# Designing a minibinder against a BadM/Rrf2 family regulator

A lysine stands out at one end of a largely hydrophobic site on the target, a BadM/Rrf2 family transcriptional regulator from Thermodesulfobacteriales. All structures and binding outcomes here are computed, not measured.

Target sequence: MRISRATDYGVRLVVYLAENPKRIIPRTEIAREMDIPGEFLAKIAQNLAKAGIIEIKQGRAGGYLLRRDPSELSLLEVVEALEGEICLNVCVGKPEACHLSKNCKVHLVWEAARDGLRKLLKGIPIANLKFSL

Starting binder, 74 residues: SSFWELLANSATDKQARELMNHFLDTIKQLDTLKEFRFAFNVYKEIFDKLDYYGGFTIGKEFEKEFDKIMKANQ

Here is the predicted structure of the unmutated complex.
Amino acid sequence: MRISRATDYGVRLVVYLAENPKRIIPRTEIAREMDIPGEFLAKIAQNLAKAGIIEIKQGRAGGYLLRRDPSELSLLEVVEALEGEICLNVCVGKPEACHLSKNCKVHLVWEAARDGLRKLLKGIPIANLKFSL
Amino acid sequence: SSFWELLANSATDKQARELMNHFLDTIKQLDTLKEFRFAFNVYKEIFDKLDYYGGFTIGKEFEKEFDKIMKANQ
């Protein structure tokens, strides 16, 4: 089971914003301070903005601003904004596409892994995260 | 700095144990040795990562509880 590089970078972005919750932070500062390649940052920010987690400010003094309270924003919301619904394999995400799901209980194993990880992530507010490079 | 390191350092012991109990309840629903072995491999990997990054000892406890389930199914 793996989480994408985009998700890893997106969590870094949100944690950095959460440490400065009222400041509009330039894209270049985030890329430098959180070691996020610039090629990933624009798409990550777009997905986070689409989910209502951040705001993208335009113009010369522009950048990113956290729109959620870090104590109420869960790690799950950030992960799912970047991954979509957590889906560990095709049997869990699209059971009708897996010919074995009706006669094989392996899908229960993946469903429990997915549900358990989602519950764990939901129980971790962004405010509780500490990120140090 | 990895996602797993961040998760493991943020999760509480209670949360890790709740995850273990959820996985054990699922294992109790399985029928075949192949299914039991598959579940063990999937879940043990998750706990080994939590132990490695977070300093939990949940992997060994999970293995002990899994062995109890296997003995009960003999």

That lysine, target Lys105, meets binder Gln29, Leu30, Asp31 and Glu35. The binder's second and third helices lie along the target helix bearing Val109, Ala113 and Leu120, while its first reaches target Ile3, Leu75 and Val79. Each design below alters the incumbent, the best binder so far.

1. According to the prediction, Leu7Gln with Tyr43Gln makes the binder far worse at holding the target. In the incumbent, first-helix Leu7 rests on target Leu120, and third-helix Tyr43 covers target Val109 and Ala113, hydrogen-bonding to the Val109 backbone. The variant cannot be placed reliably. Polar glutamines probably suit these greasy patches poorly, though either could be responsible.

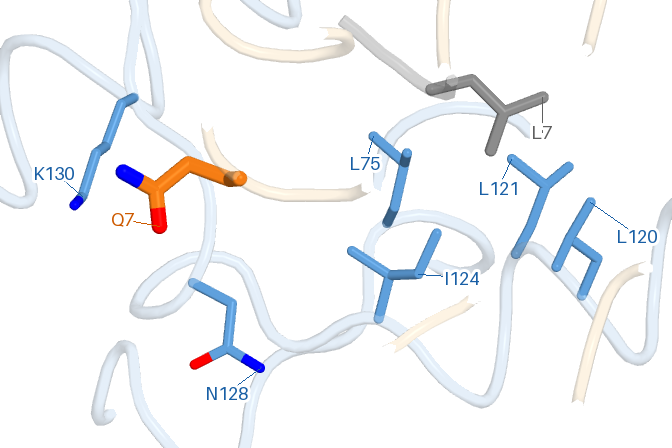
Leu7Gln overlaid on the earlier pose, with the old side chain gray, the new one orange, and target residues including Leu120 and Leu121 blue. Only one of the repeated predictions is pictured each time, with dashes for its possible hydrogen bonds; the text goes by what most predictions agree on, which may be fewer bonds.

2. For Ser1Leu, Phe3Tyr and Leu7Pro, predicted affinity stays about level with the incumbent, which remains. The binder shifts: residue 3 leaves target Ile3, Leu75, Val79 and Leu121 to hydrogen-bond with target Asp35, and residue 7 moves to target Ile124 and Asn128. New hydrogen bonds may offset the lost packing.

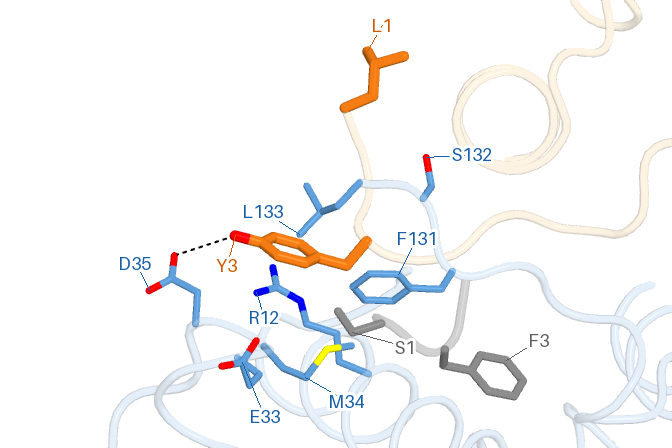
Phe3Tyr and Ser1Leu near target Arg12, Asp35 and Ser132, with the old binder overlaid on the new pose.

3. Binding after Phe23Trp and Leu50Phe is predicted to be stronger, and both carry forward. Second-helix Trp23 still covers target Ala112 and Ala113, reaches Leu117, and adds a hydrogen bond to the Ala112 backbone, which a phenylalanine ring cannot donate. Third-helix residue 50, previously without a stable contact, now meets target Leu120. Either could supply the gain.

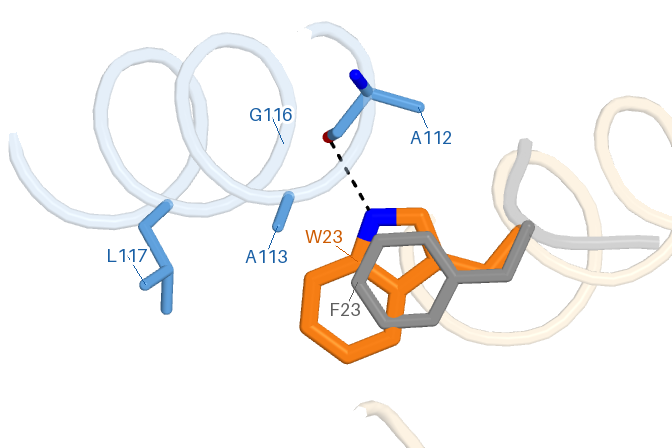
Phe23Trp beside target Ala112, Ala113 and Leu117.

4. The His22Phe, Leu30Ala and Phe38Gln variant is expected to bind worse and is set aside. Second-helix Phe22 adds contact with target Gly116, but loop residue 30 lets go of target Lys105 and Val109, and third-helix residue 38 leaves target Val106, Val109 and Trp110. The combined losses plausibly outweigh the addition.

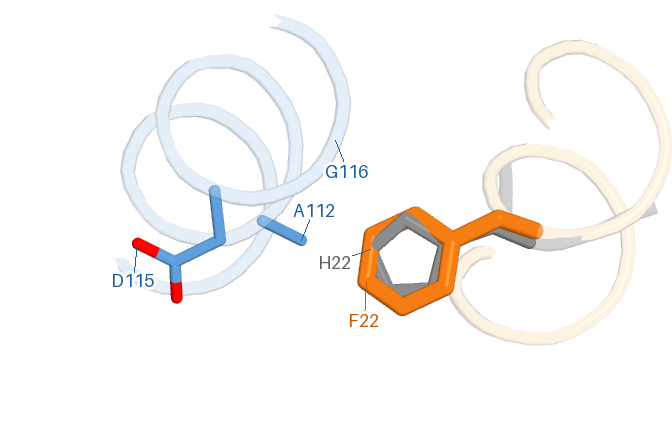
His22Phe beside target Ala112, Asp115 and Gly116.

5. According to the prediction, Ser10Ala with Val42Phe improves the binder's hold, giving a new incumbent. First-helix residue 10 trades target Ile124, Leu129 and a hydrogen bond to the Lys130 backbone for Asn128. Third-helix residue 42 moves from target Val109 and Trp110 to Ala113. Alanine's preference for helices may help, as may a new hydrogen bond from the binder's Phe3 backbone to target Asp8.

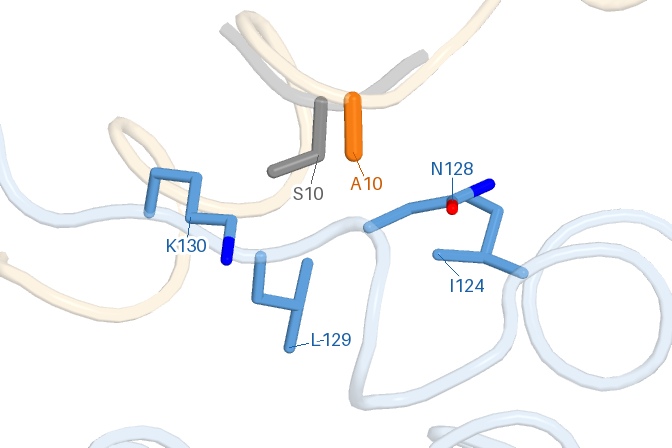
Ser10Ala among target Ile124, Asn128, Leu129 and Lys130.

6. With Ser2Asn and Phe38Trp, computed affinity hardly departs from the incumbent's, so neither is kept. Binder residue 2 loses hydrogen bonds to target Asp8 and Arg12, perhaps offset by new ones from binder Ser1 to target Ser132. The larger ring at 38 merely covers the same target residues.

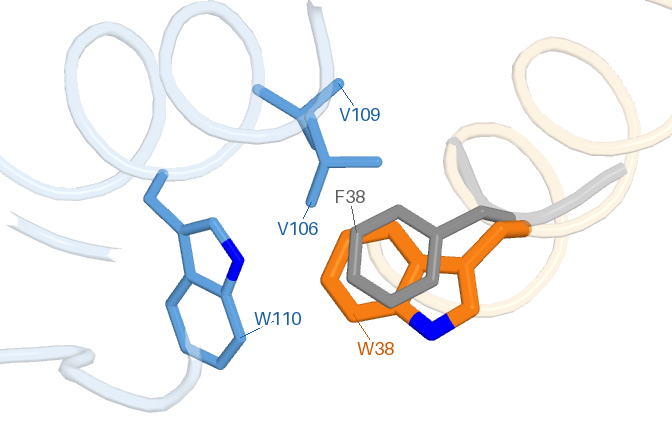
Phe38Trp beside target Val106, Val109 and Trp110.

7. Modelled binding after Ala10Phe and Leu19Tyr is far weaker. Binder Phe10 reaches target Ile124 and Leu129, and second-helix Tyr19 hydrogen-bonds to the backbone of target Gly116 and Leu120. Yet binder Phe3 loses target Asp8 and Leu75, and binder Trp23 loses target Leu117. The added bulk may unseat other parts of the interface.

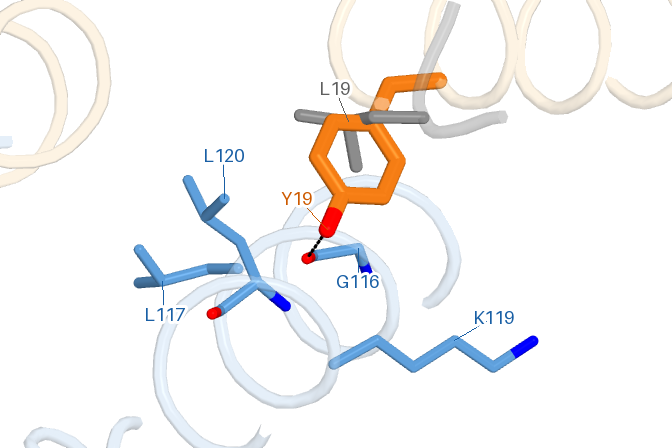
Leu19Tyr beside target Gly116 and Leu120.

8. The His22Tyr, Gln29Ile and Ile46Trp variant is predicted to bind worse. Binder Tyr22 adds target Gly116, binder Ile29 retains the backbone hydrogen bond to target Lys105, and third-helix residue 46, formerly marginal, now lies against target Leu117 and Leu120. These contacts do not explain the decline.

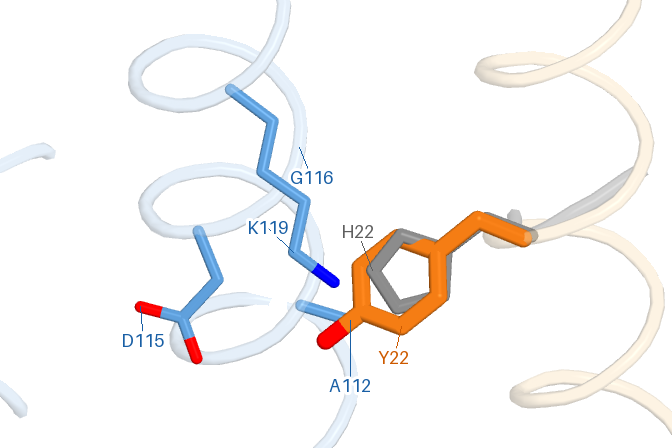
His22Tyr beside target Ala112, Asp115 and Gly116.

9. In the model, Ala11Gly, Leu19Val and Glu45Arg make the binder much worse at holding the target. Binder residues 11 and 45 lose only glancing contacts. Binder Val19 keeps target Gly116 and adds Leu120, but binder Leu7 and Gln15 both lose that leucine. A more flexible loop and a β-branched valine in the helix may disturb the local fit.

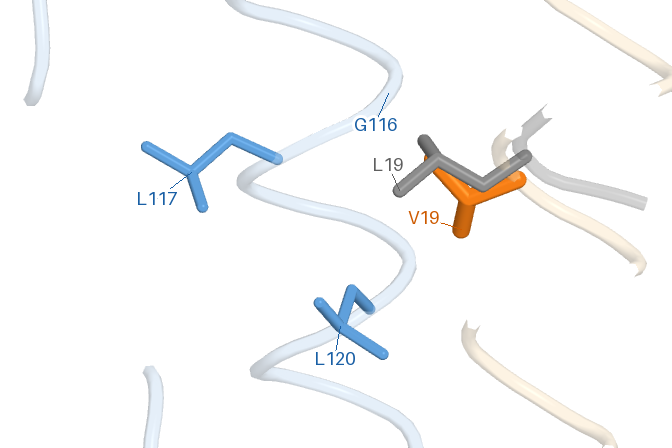
Leu19Val beside target Gly116, Leu117 and Leu120.

10. For Gln15Glu with Glu35Lys, predicted affinity falls far below the incumbent's, and no dependable binding arrangement emerges. Second-helix Gln15 normally touches target Leu120 and hydrogen-bonds to the Gly123 backbone, while third-helix Glu35 bonds to the backbone of target Lys105. Putting a positive charge beside that lysine is a plausible cause, though not an isolated one.

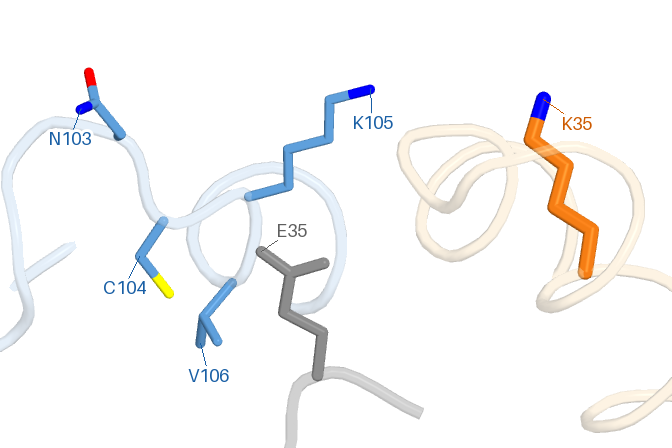
Glu35Lys overlaid on the earlier pose, near target Lys105 and Val106.

11. Binding after Leu19Ala and Glu35Ala is expected to be far weaker. Binder residue 19 slips from target Gly116 to Leu120, and binder residue 35 loses its hold on target Lys105. No positive charge is introduced here, so removing the original side chains appears costly in itself.

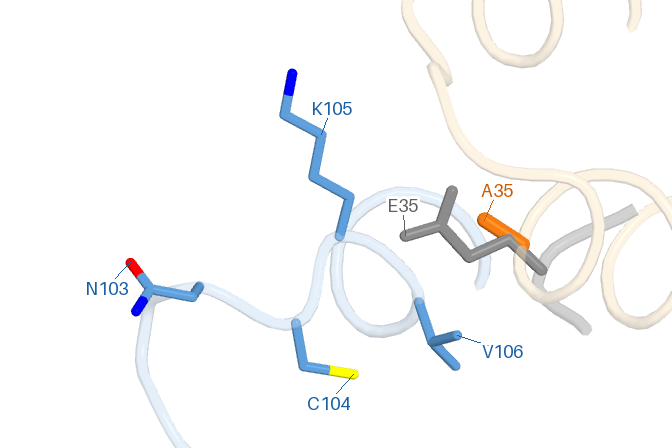
Glu35Ala near target Cys104, Lys105 and Val106.

12. The Phe3Leu and His22Phe variant binds worse in the prediction. Binder Leu3 keeps target Ile3 and Leu75 and gains Val11, but loses Val79 and the hydrogen bond to Asp8. Leucine may fill this pocket less fully. However, Phe22, again adding target Gly116, could share the blame, since every replacement of binder His22 so far accompanies a decline.

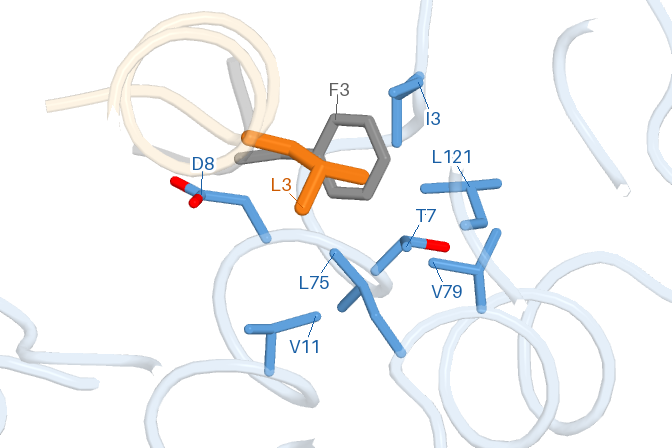
Phe3Leu among target Ile3, Val11, Leu75 and Val79.

13. According to the prediction, Ser1Glu with Glu35Lys greatly weakens the binder's hold. Binder residue 1 only grazes the target in either form. Binder Lys35 still touches target Lys105 but lacks the hydrogen bond, and binder Asp31 loses its packing there too. This reinforces the suspicion that position 35 needs its acid.

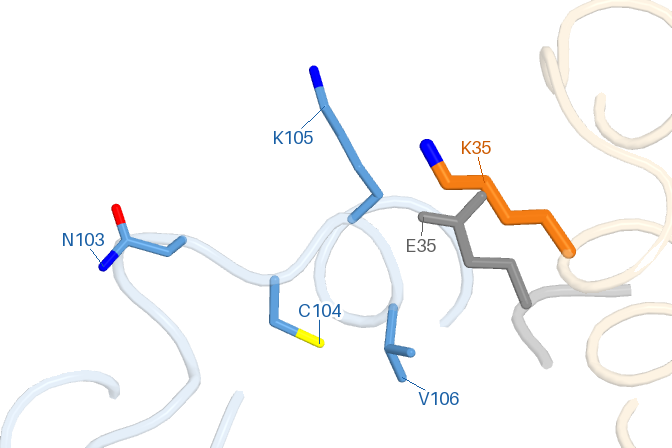
Glu35Lys near target Asn103, Lys105 and Val106.

14. With the reversions Trp23Phe and Phe42Val, computed affinity roughly matches that of the incumbent, which stays. Binder residue 23 loses its hydrogen bond and target Leu117, while binder Val42 returns to target Val109 and Trp110. The earlier gains may therefore owe more to Leu50Phe and Ser10Ala, although binder His22 could be compensating by bonding to the target's Ala112 backbone.

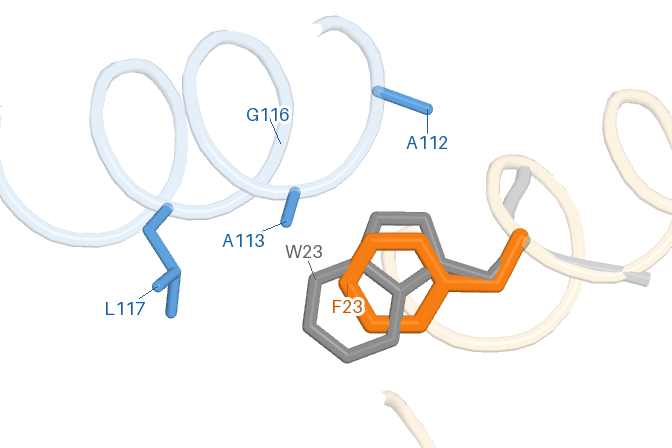
Trp23Phe beside target Ala112, Ala113 and Leu117.

15. Predicted binding after Ala11Leu and Tyr43Trp is about the same, and neither is retained. Loop residue 11 settles onto target Leu120. Binder Trp43 keeps target Val109 and Ala113 and adds Ala112, but gives up tyrosine's hydrogen bond, suggesting that aromatic coverage can suffice here.

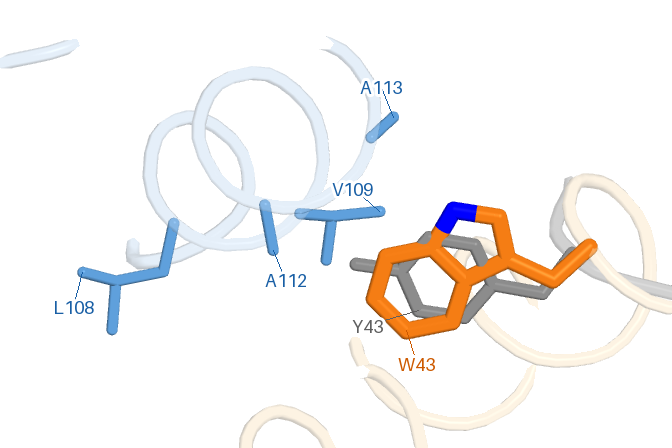
Tyr43Trp beside target Val109, Ala112 and Ala113.

16. The Leu6Met, Phe38Glu and Tyr52Lys variant is predicted to bind better and becomes the incumbent. Flexible first-helix Met6 keeps target Phe131 and exchanges Leu129 for Val11 and Lys130, while binder Ser2 gains a hydrogen bond to target Asp8. Binder Glu38 only brushes the patch that phenylalanine covered, and Lys52, like the tyrosine before it, makes no lasting contact. The first helix seems the likeliest source of the gain, but no substitution is tested alone.

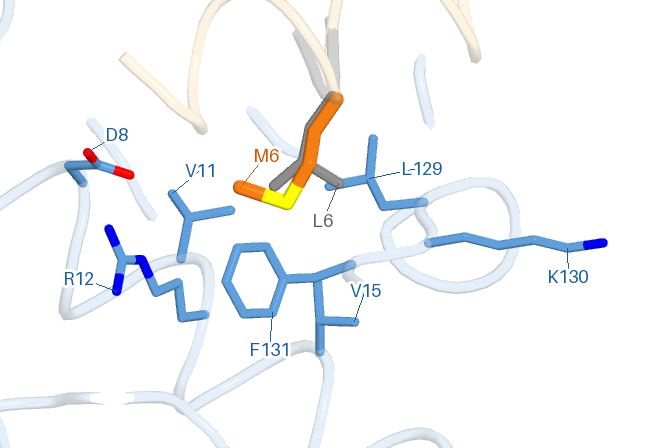
Leu6Met among target Val11, Leu129, Lys130 and Phe131.

17. According to the prediction, Glu38Asp with Glu45Asp leaves the binder's hold about unchanged, and the incumbent stands. Both third-helix acids remain peripheral, residue 38 near target Val109 and residue 45 near target Met1, which probably explains why shortening them matters little.

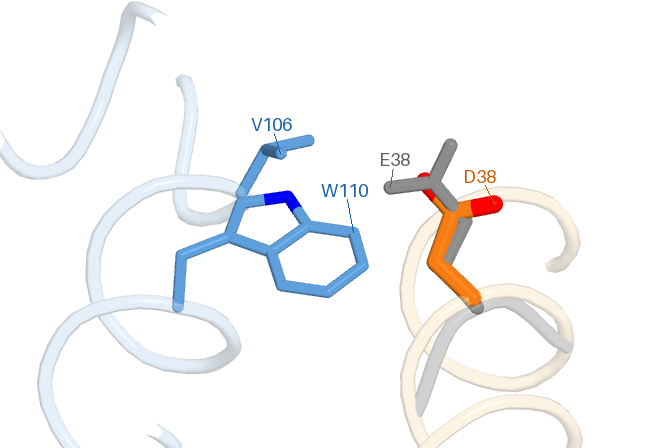
Glu38Asp near target Val106 and Trp110.

The best overall is design 16, predicted to bind far better than the start, with a confidently modelled interface. It carries Leu6Met, Ser10Ala, Phe23Trp, Phe38Glu, Val42Phe, Leu50Phe and Tyr52Lys.

Final sequence: SSFWEMLANAATDKQARELMNHWLDTIKQLDTLKEFREAFNFYKEIFDKFDKYGGFTIGKEFEKEFDKIMKANQ

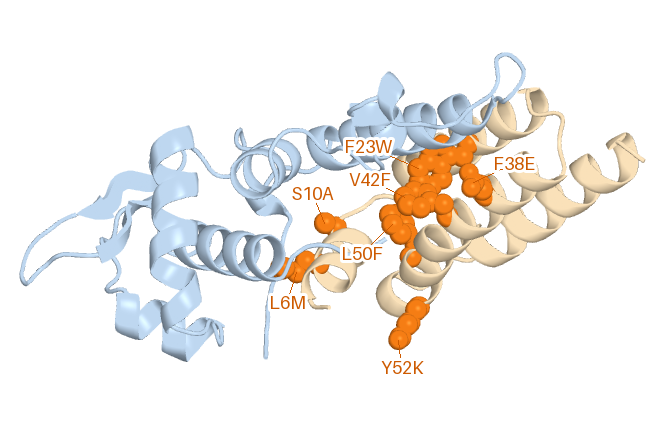
The final complex, with the target pale blue, the binder pale orange, and side chains that differ from the start as orange spheres.

The predictions favor a hydrophobic binding face with acidic residues, Asp31 and especially Glu35, beside target Lys105. On the binder's first helix, they favor phenylalanine at 3 for the pocket around target Leu75, methionine at 6, leucine at 7 and a small alanine at 10. On the second, they favor keeping Gln15, His22 and particularly Leu19, whose larger and smaller replacements all accompany steep declines. Aromatic side chains at binder positions 23 and 43 suit the surface around target Ala113, and phenylalanine at 50 suits target Leu120. Binder positions 38 and 42 appear more permissive.

Because the substitutions come in groups, these preferences remain inferences. The predictions argue against lysine or alanine at binder position 35, larger rings at 22, and glutamines at 7 and 43 together. They also warn against adding bulk that wins local contacts at the expense of established ones elsewhere.